Substitutions in a minibinder against a DUF3892 protein

The target is a small protein containing a DUF3892 domain. The site on it combines beta strands, which carry a phenylalanine among several lysines and arginines, with an adjoining acidic loop. The binder was a helical miniprotein of 76 residues. All structures and effects on binding described here were computed, not measured.

Target sequence: MANTEREQITAVRKNGDGDLTSFQTSTGRILDYSQALNEIEAGSIAGVNVFKAKDGSKRIRGDADGDPSNNLDQLPLF

Starting binder: SPPSPEDDAMQVRLVRQFLDIAKAAGGDVKKVKRAWKTYRILFIGAGMDVNNIEIIEKLVDNGNIKELIALLEAYL

In silico complex, binder last:
Amino acid sequence: MANTEREQITAVRKNGDGDLTSFQTSTGRILDYSQALNEIEAGSIAGVNVFKAKDGSKRIRGDADGDPSNNLDQLPLF
Amino acid sequence: SPPSPEDDAMQVRLVRQFLDIAKAAGGDVKKVKRAWKTYRILFIGAGMDVNNIEIIEKLVDNGNIKELIALLEAYL
């Protein structure tokens, strides 16, 4: 069994505008946006990336790899 | 060292230029890959975040030009 298996995002919370606010992982952890940014940058979570826009804001994105489980907008809500 | 305001302005200009090339390519992945060889170097010289460069490179390498365009537009 490969020991490089990482957690995945399995569910999300959104605010009233549809923005992602919280993330549930495959091991049951619940992360707010800031915590998720830190974990993704640390390499702990698969299928996601952090992109920095021109204003310096960091944006969590699902990897564009054709895997529908990485489409954060379509994950179950919790 | 942290990017300067001149580096930030250069990053924006380079992203806009590469975005224009990607749109003009009309789905021609080879044109985008050729341009990326130059723009990767320019982004590094302008101090673009290494993670951004890696994300862009993966999209280019995989030929995922629609998502590349969306990412560059989201940057701007």
């Amino acid at each position: 069994m490969a020991n490089t298996e990482r957690e995945q995002i399995t569910a999300v919370r959104k605010n009233g505008d549809g923005d992602l606010t919280s993330f549930q992982t495959s091991t049951g952890r619940i992360l707010d946006y800031s915590q998720a940014l830190n974990e993704i940058e640390a390499g702990s979570i698969a299928g996601v990336n952090v992109f920095k826009a021109k204003d310096g804001s960091k944006r969590i994105r699902g990897d564009a790899d054709g895997d529908p489980s990485n489409n954060l907008d379509q994950l179950p809500l919790f | 060292s942290p990017p300067s305001p001149e580096d930030d302005a250069m990053q924006v200009r380079l992203v806009r230029q590469f975005l224009d090339i990607a749109k003009a390519a009309g789905g021609d992945v080879k044109k985008v890959k050729r341009a990326w060889k130059t723009y990767r170097i320019l982004f590094i010289g302008a101090g673009m975040d290494v993670n951004n460069i890696e994300i862009i490179e993966k999209l280019v390498d995989n030929g995922n030009i629609k998502e590349l365009i969306a990412l560059l537009e989201a940057y701007l």

In the starting model, binder residues N52 and I55 in helix 3 and L71 and Y75 in helix 4 gathered around target F51. Binder D49 paired with target K52, binder V12, Y75 and L76 met target K54, and binder N64 and E67 reached target A64. Each round changed the running best, initially this design, and substitutions were carried forward only when the variant came out ahead. Every substitution named is in the binder.

Round 1 tried N52L in helix 3, and it came out far behind in the prediction. The asparagine had rested against target F51 and K52 and hydrogen bonded to the K52 backbone. Leucine is similar in size but cannot make that side-chain bond, which may be why no reliable complex was modelled.

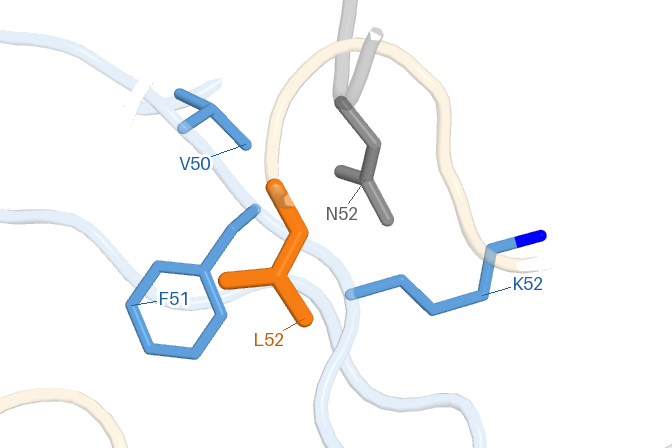
N52L beside target V50, F51 and K52, with the old side chain in gray, the new one in orange and target residues in blue. Throughout, dashed lines are the polar contacts of just the one model drawn; a bond that most other predictions lack is treated as absent in the text.

In round 2, I55T in helix 3 and L76Q at the C-terminus together fell far behind. Binder I55 had lain against target N49 and F51, while the L76 backbone bonded to target K54. The variant could not be placed with confidence. Both changes traded hydrocarbon for polar groups, but their effects could not be separated.

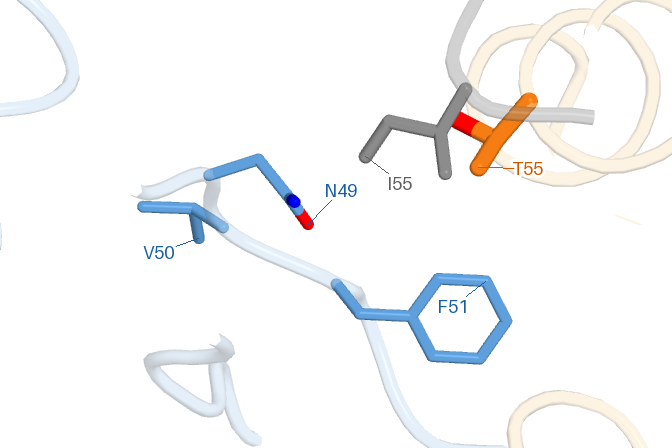
I55T with target N49, V50 and F51.

Round 3 paired D49N, in the loop before helix 3, with L76E, and the prediction put it far behind. No dependable binding arrangement emerged. Neutralizing binder D49 removed the charge behind its salt bridge to target K52, a plausible cost, although the new terminal glutamate could also have been responsible.

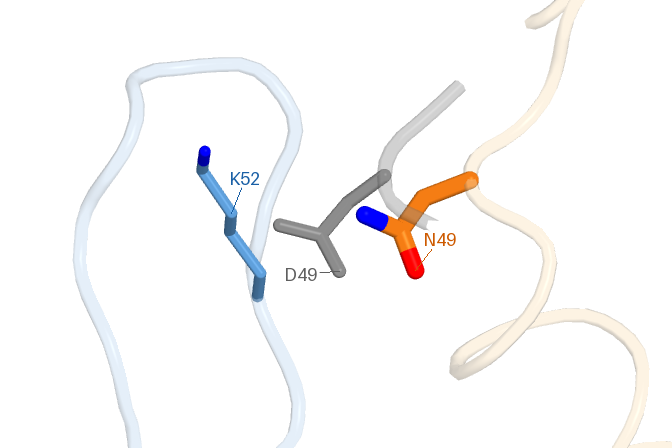
D49N with target K52.

Round 4 combined D8I in helix 1 with A74D in helix 4 and came out ahead. Binder A74 had only grazed target A53, R59 and R61, whereas the aspartate formed a salt bridge with R61. Position 8 went from no stable contact to a faint one with target K54. An acid beside the target's arginines seemed the likelier source of the gain, though neither change was tested alone. Both entered the running best.

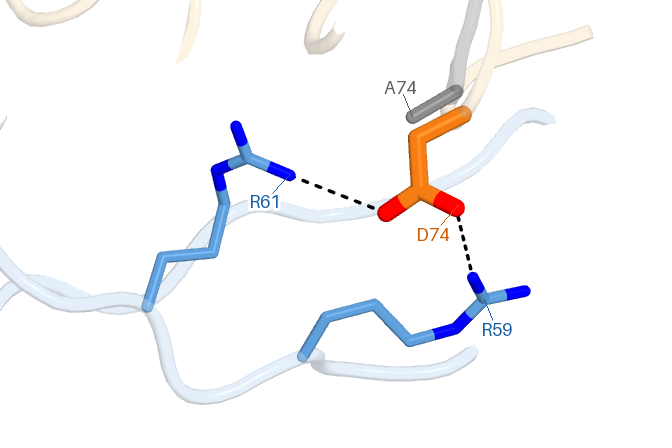
A74D with target R59 and R61.

With Y75M in helix 4, round 5 landed far behind the new running best. The tyrosine had covered target F51, A53 and K54, with a hydrogen bond between its backbone and that of K54. Methionine has the same backbone yet gave no trustworthy complex, suggesting that the ring helped seat this end of the helix.

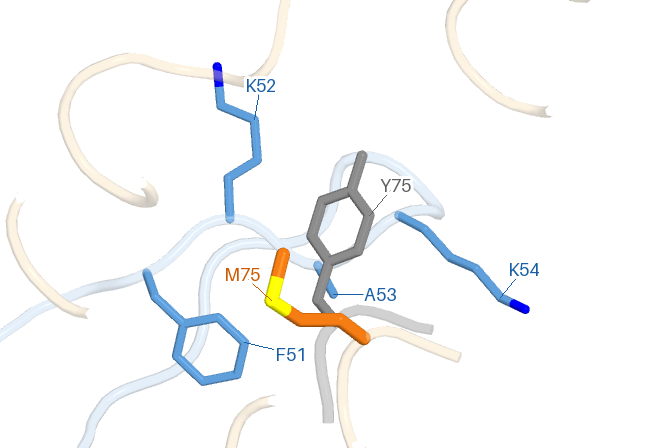
Y75M with target F51, K52, A53 and K54.

Round 6 put E67V and D74V into helix 4 and came out far behind in the prediction. In the running best, both acids formed salt bridges with target R61, and binder E67 also leaned on target A64. Two valines left that arginine without either charged partner and are also poor helix formers. Either effect might explain why the binder's placement became uncertain.

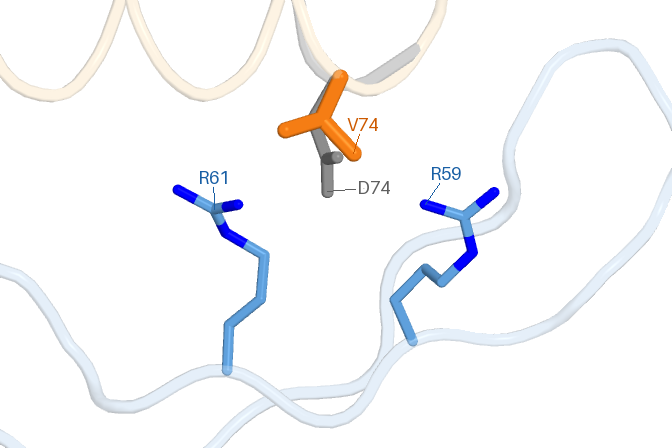
D74V laid onto the earlier design's pose, with target R59 and R61.

In round 7, G45D in helix 2 and G47K in the following loop came out about level with the running best. Neither position held a lasting contact with the target before or after, so the added charges presumably had little to act on. The glycines stayed.

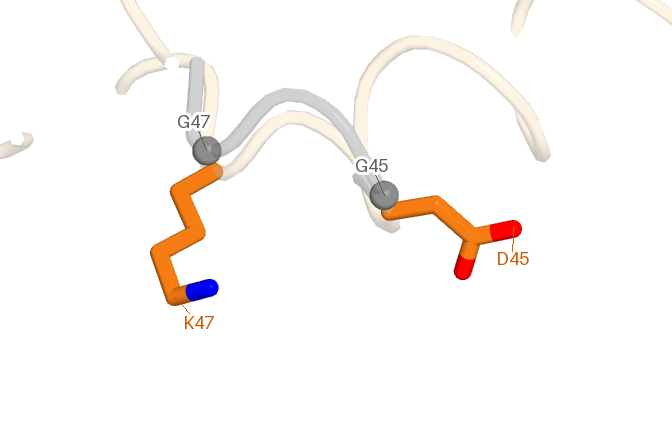
G45D and G47K, with no target residue near enough to be drawn.

Round 8 brought L59R in helix 3 together with E67G, and the pair came out behind. Binder L59 had just brushed target A64. The arginine packed against it and bonded to the backbone of target G62, but also brought a positive charge close to target R61. Glycine gave up the salt bridge to R61 and the contact with A64, while the hydrogen bond to the A64 backbone passed from binder N64 to binder N62. A poorer charge balance around target R61 may have outweighed the new contacts.

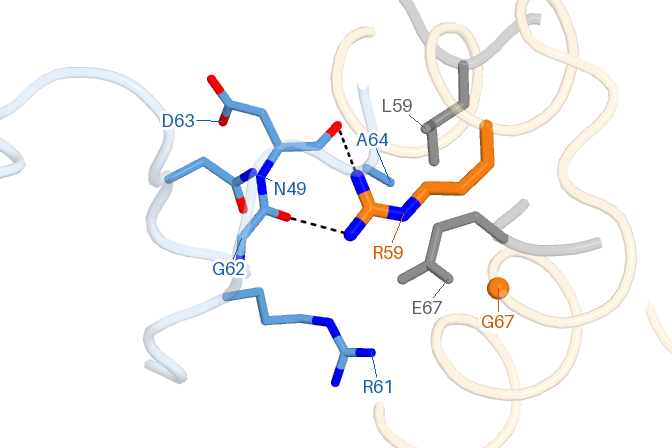
L59R and E67G with target N49, R61, G62, D63 and A64.

For round 9, N52M was joined by N64S in the loop before helix 4, and the result was far behind. Both asparagines had hydrogen bonded to the target's backbone, at K52 and A64 respectively, and no convincing complex formed without them. This agreed with round 1 on position 52, though the serine's share was unknown.

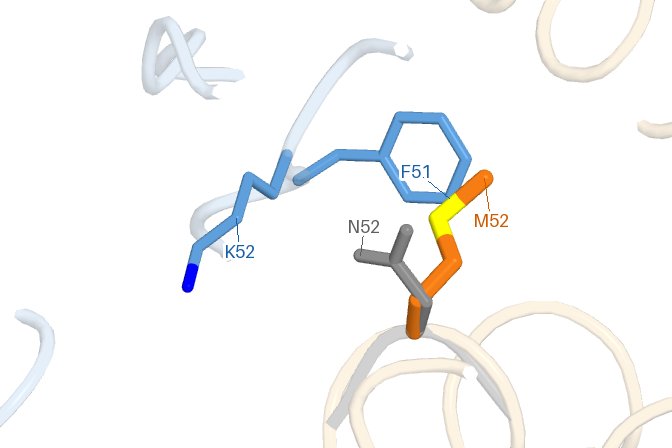
N52M laid onto the earlier design's pose, with target F51 and K52.

Round 10 tested N64E with L71I in helix 4, and the prediction placed it ahead. The glutamate rested on target A64 without the old backbone hydrogen bond, so that bond was evidently dispensable. Isoleucine kept the leucine's contacts with target F51 and R61, and binder I56 now reached F51 as well. A closer fit around the phenylalanine was one possible reason, but the gain belonged to the pair, and both were carried forward.

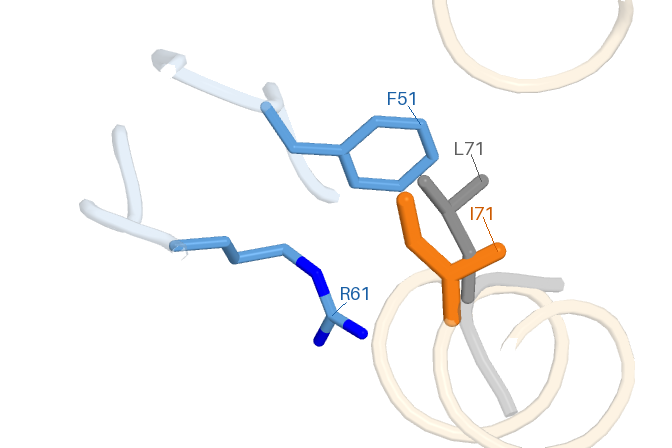
L71I with target F51 and R61.

Y75W, alone in round 11, came out far behind. Tryptophan kept an aromatic ring where tyrosine had met target F51, A53 and K54, yet the binder found no well-defined position. Aromatic character was apparently insufficient: the larger ring may not have fitted, or the hydroxyl may have mattered.

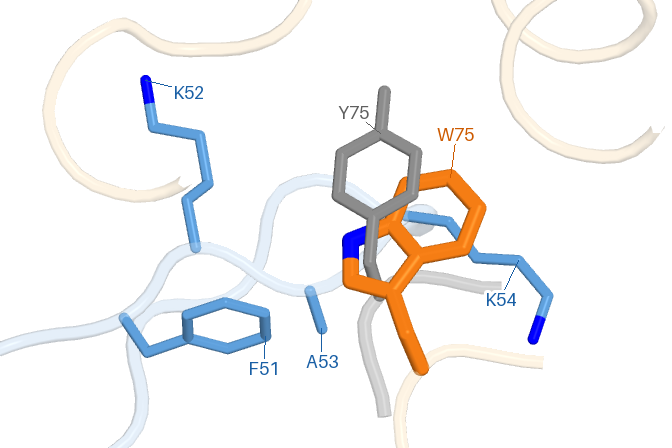
Y75W with target F51, K52, A53 and K54.

Round 12 made two substitutions in helix 3, I55K and N62S, and trailed far behind, with no reliable model of the complex. Binder N62 had only skimmed target A64, so suspicion fell more on the lysine. It put a charge where isoleucine had packed against target N49 and F51, on an already basic surface.

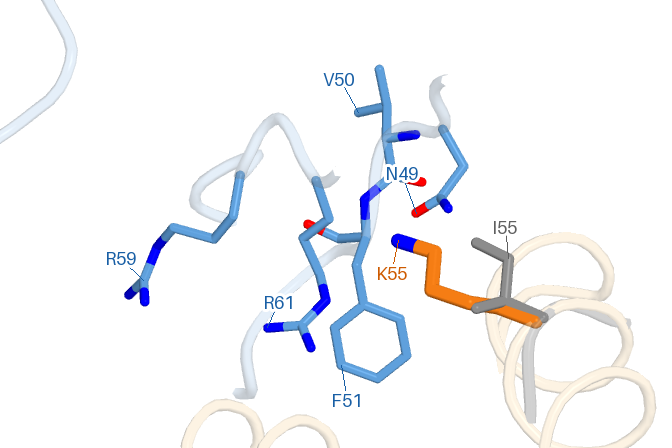
I55K laid onto the earlier design's pose, with target N49, V50, F51, R59 and R61.

L59A, alone in round 13, came out ahead in the prediction and joined the running best. Like the leucine, alanine made only marginal contact with target A64, and the differences appeared at its neighbours. Binder K58 gained a salt bridge to target D63 and contact with A64, and binder N62 bonded to the A64 backbone. The smaller side chain probably let helix 3 settle against the acidic loop.

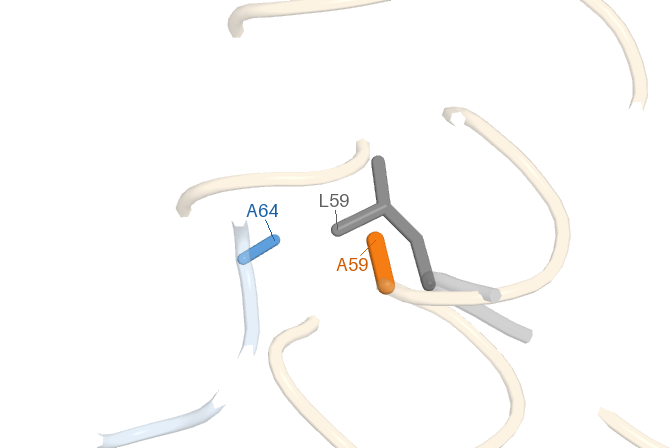
L59A with target A64.

In round 14, D74K with L76W left the design far behind and without a credible bound position. By then binder D74 bridged both target R59 and R61, so lysine would be expected to turn attraction into repulsion. Binder L76 had bonded to target K54 through its backbone, which tryptophan could also do, although its bulk may have added to the cost.

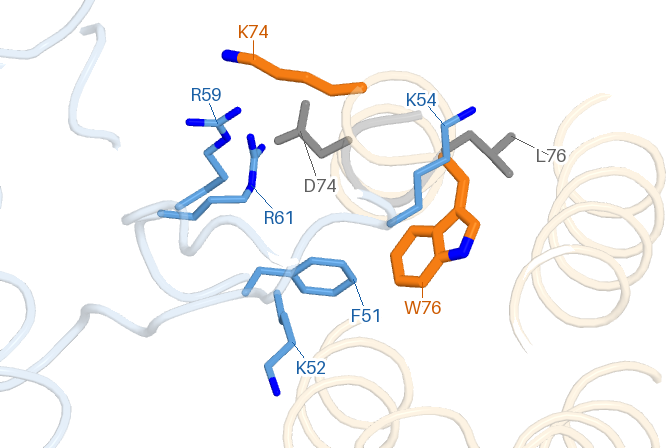
L76W and D74K with target F51, K52, K54, R59 and R61.

Round 15 tried I55N, which came out far behind. The asparagine still touched target N49 and even added a hydrogen bond to it, but it no longer reached target F51. Binder N62 also lost a contact it had acquired with target D65. The new polar bond apparently could not pay for the lost hydrophobic packing on the ring.

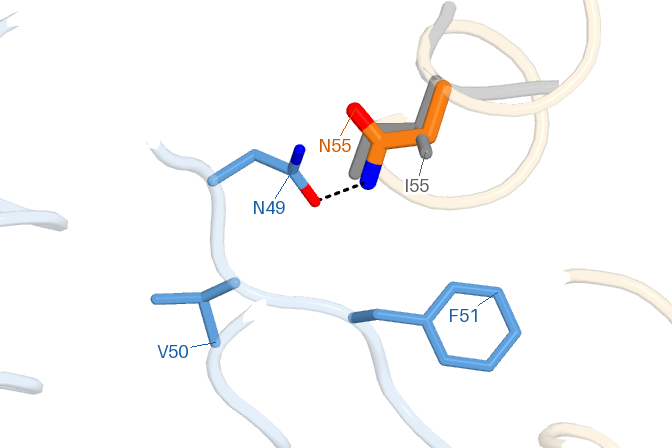
I55N with target N49, V50 and F51.

The substitution in round 16 was N52Q, and the prediction put it far behind. Glutamine keeps the amide and adds only one methylene, yet it yielded no dependable complex. Bonding to the backbone of target K52 while lying against F51 seemed to require asparagine's exact reach.

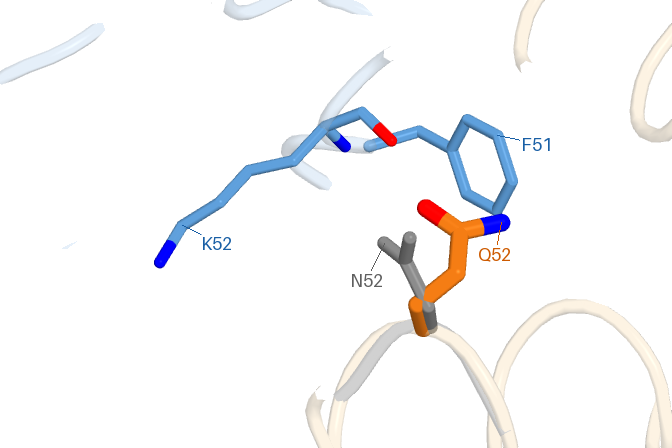
N52Q laid onto the earlier design's pose, with target F51 and K52.

Round 17 combined D49Y with I55M and fell far behind. Tyrosine replaced the salt bridge to target K52 with simple packing. Methionine kept contact with target N49 and F51 and extended to R61, and binder D74 gained a backbone hydrogen bond with target R59, but binder I56 came away from F51. The lost charge pair, the altered fit around the ring, or both may have outweighed these additions.

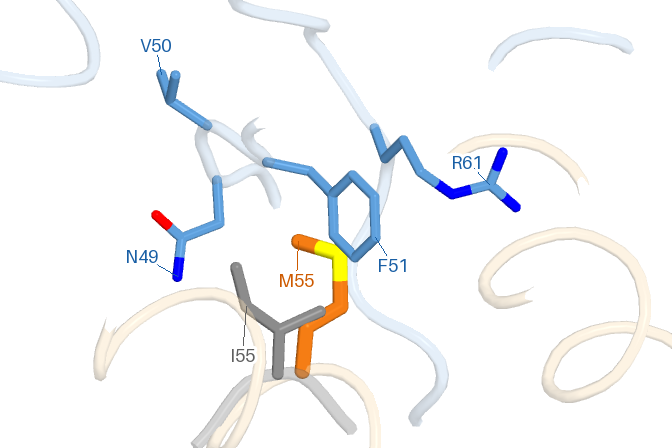
I55M with target N49, V50, F51 and R61.

In round 19's predecessor at helix 4, round 18, Y75E came out far behind in the prediction. An acid might look a good partner for nearby target K54, but the binder could no longer be placed reliably. Glutamate presumably could not replace the broad surface that tyrosine had laid across target F51, A53 and K54.

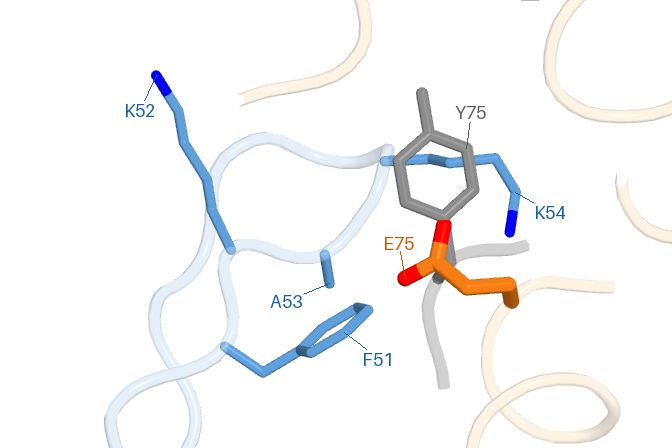
Y75E with target F51, K52, A53 and K54.

Round 19 placed N52F and I56V in helix 3, and the variant came out far behind. Phenylalanine touched target F51 but lost the hold on K52, and the shorter valine had no consistent contact. Binder N51 and D74 moved onto target F51, with N51 also bonding to the backbone of target V50. Meanwhile binder D49, I55 and E64 lost their contacts with target K52, F51 and A64, respectively. The interface appeared to have shifted into a poorer arrangement, though neither substitution could be blamed alone.

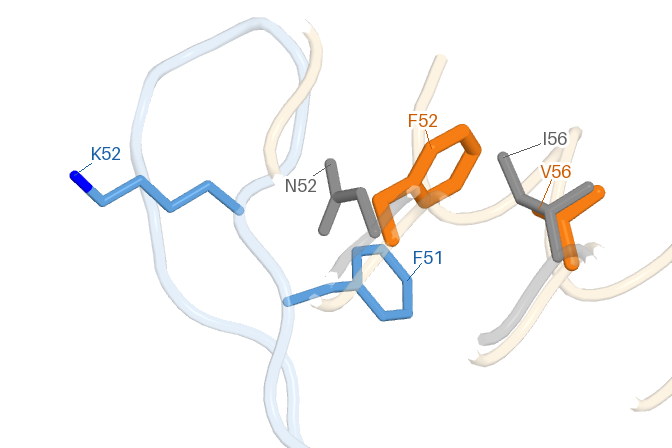
N52F and I56V with target F51 and K52.

The best design overall was the one from round 13, carrying D8I, L59A, N64E, L71I and A74D. It came out far ahead of the start in the prediction, with a confidently modelled interface.

Final binder: SPPSPEDIAMQVRLVRQFLDIAKAAGGDVKKVKRAWKTYRILFIGAGMDVNNIEIIEKAVDNGEIKELIAILEDYL

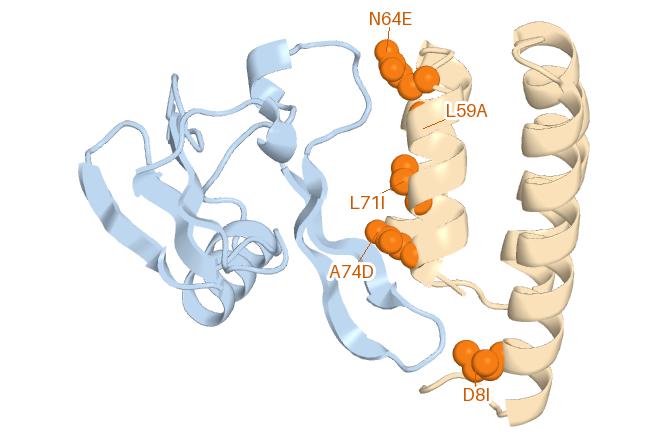
The whole final complex, with the target in pale blue, the binder in pale orange and side chains that differ from the start as orange spheres.

Against this target, the predictions favored a closely fitted hydrophobic patch around target F51, made of binder I55, I56, I71 and Y75, with an asparagine at binder position 52 bonding to the backbone of target K52. The evidence was firmest for N52, I55 and Y75, where every single substitution tried came out far behind, including the conservative N52Q and Y75W.

Around that patch, they favored complementary charges: binder acids at 67 and 74 facing target R61, the latter also reaching R59, an aspartate at 49 facing target K52, and a lysine at 58 facing target D63. Support for the acids came from paired substitutions, and for the lysine only from its modelled contacts. A small side chain at binder position 59 was preferred, apparently because it let its neighbours reach the target's loop. The changes to avoid, by these predictions, were polar or charged residues at binder position 55, a different length or shape at 52 or 75, and removing acids or adding positive charge beside the target's arginines.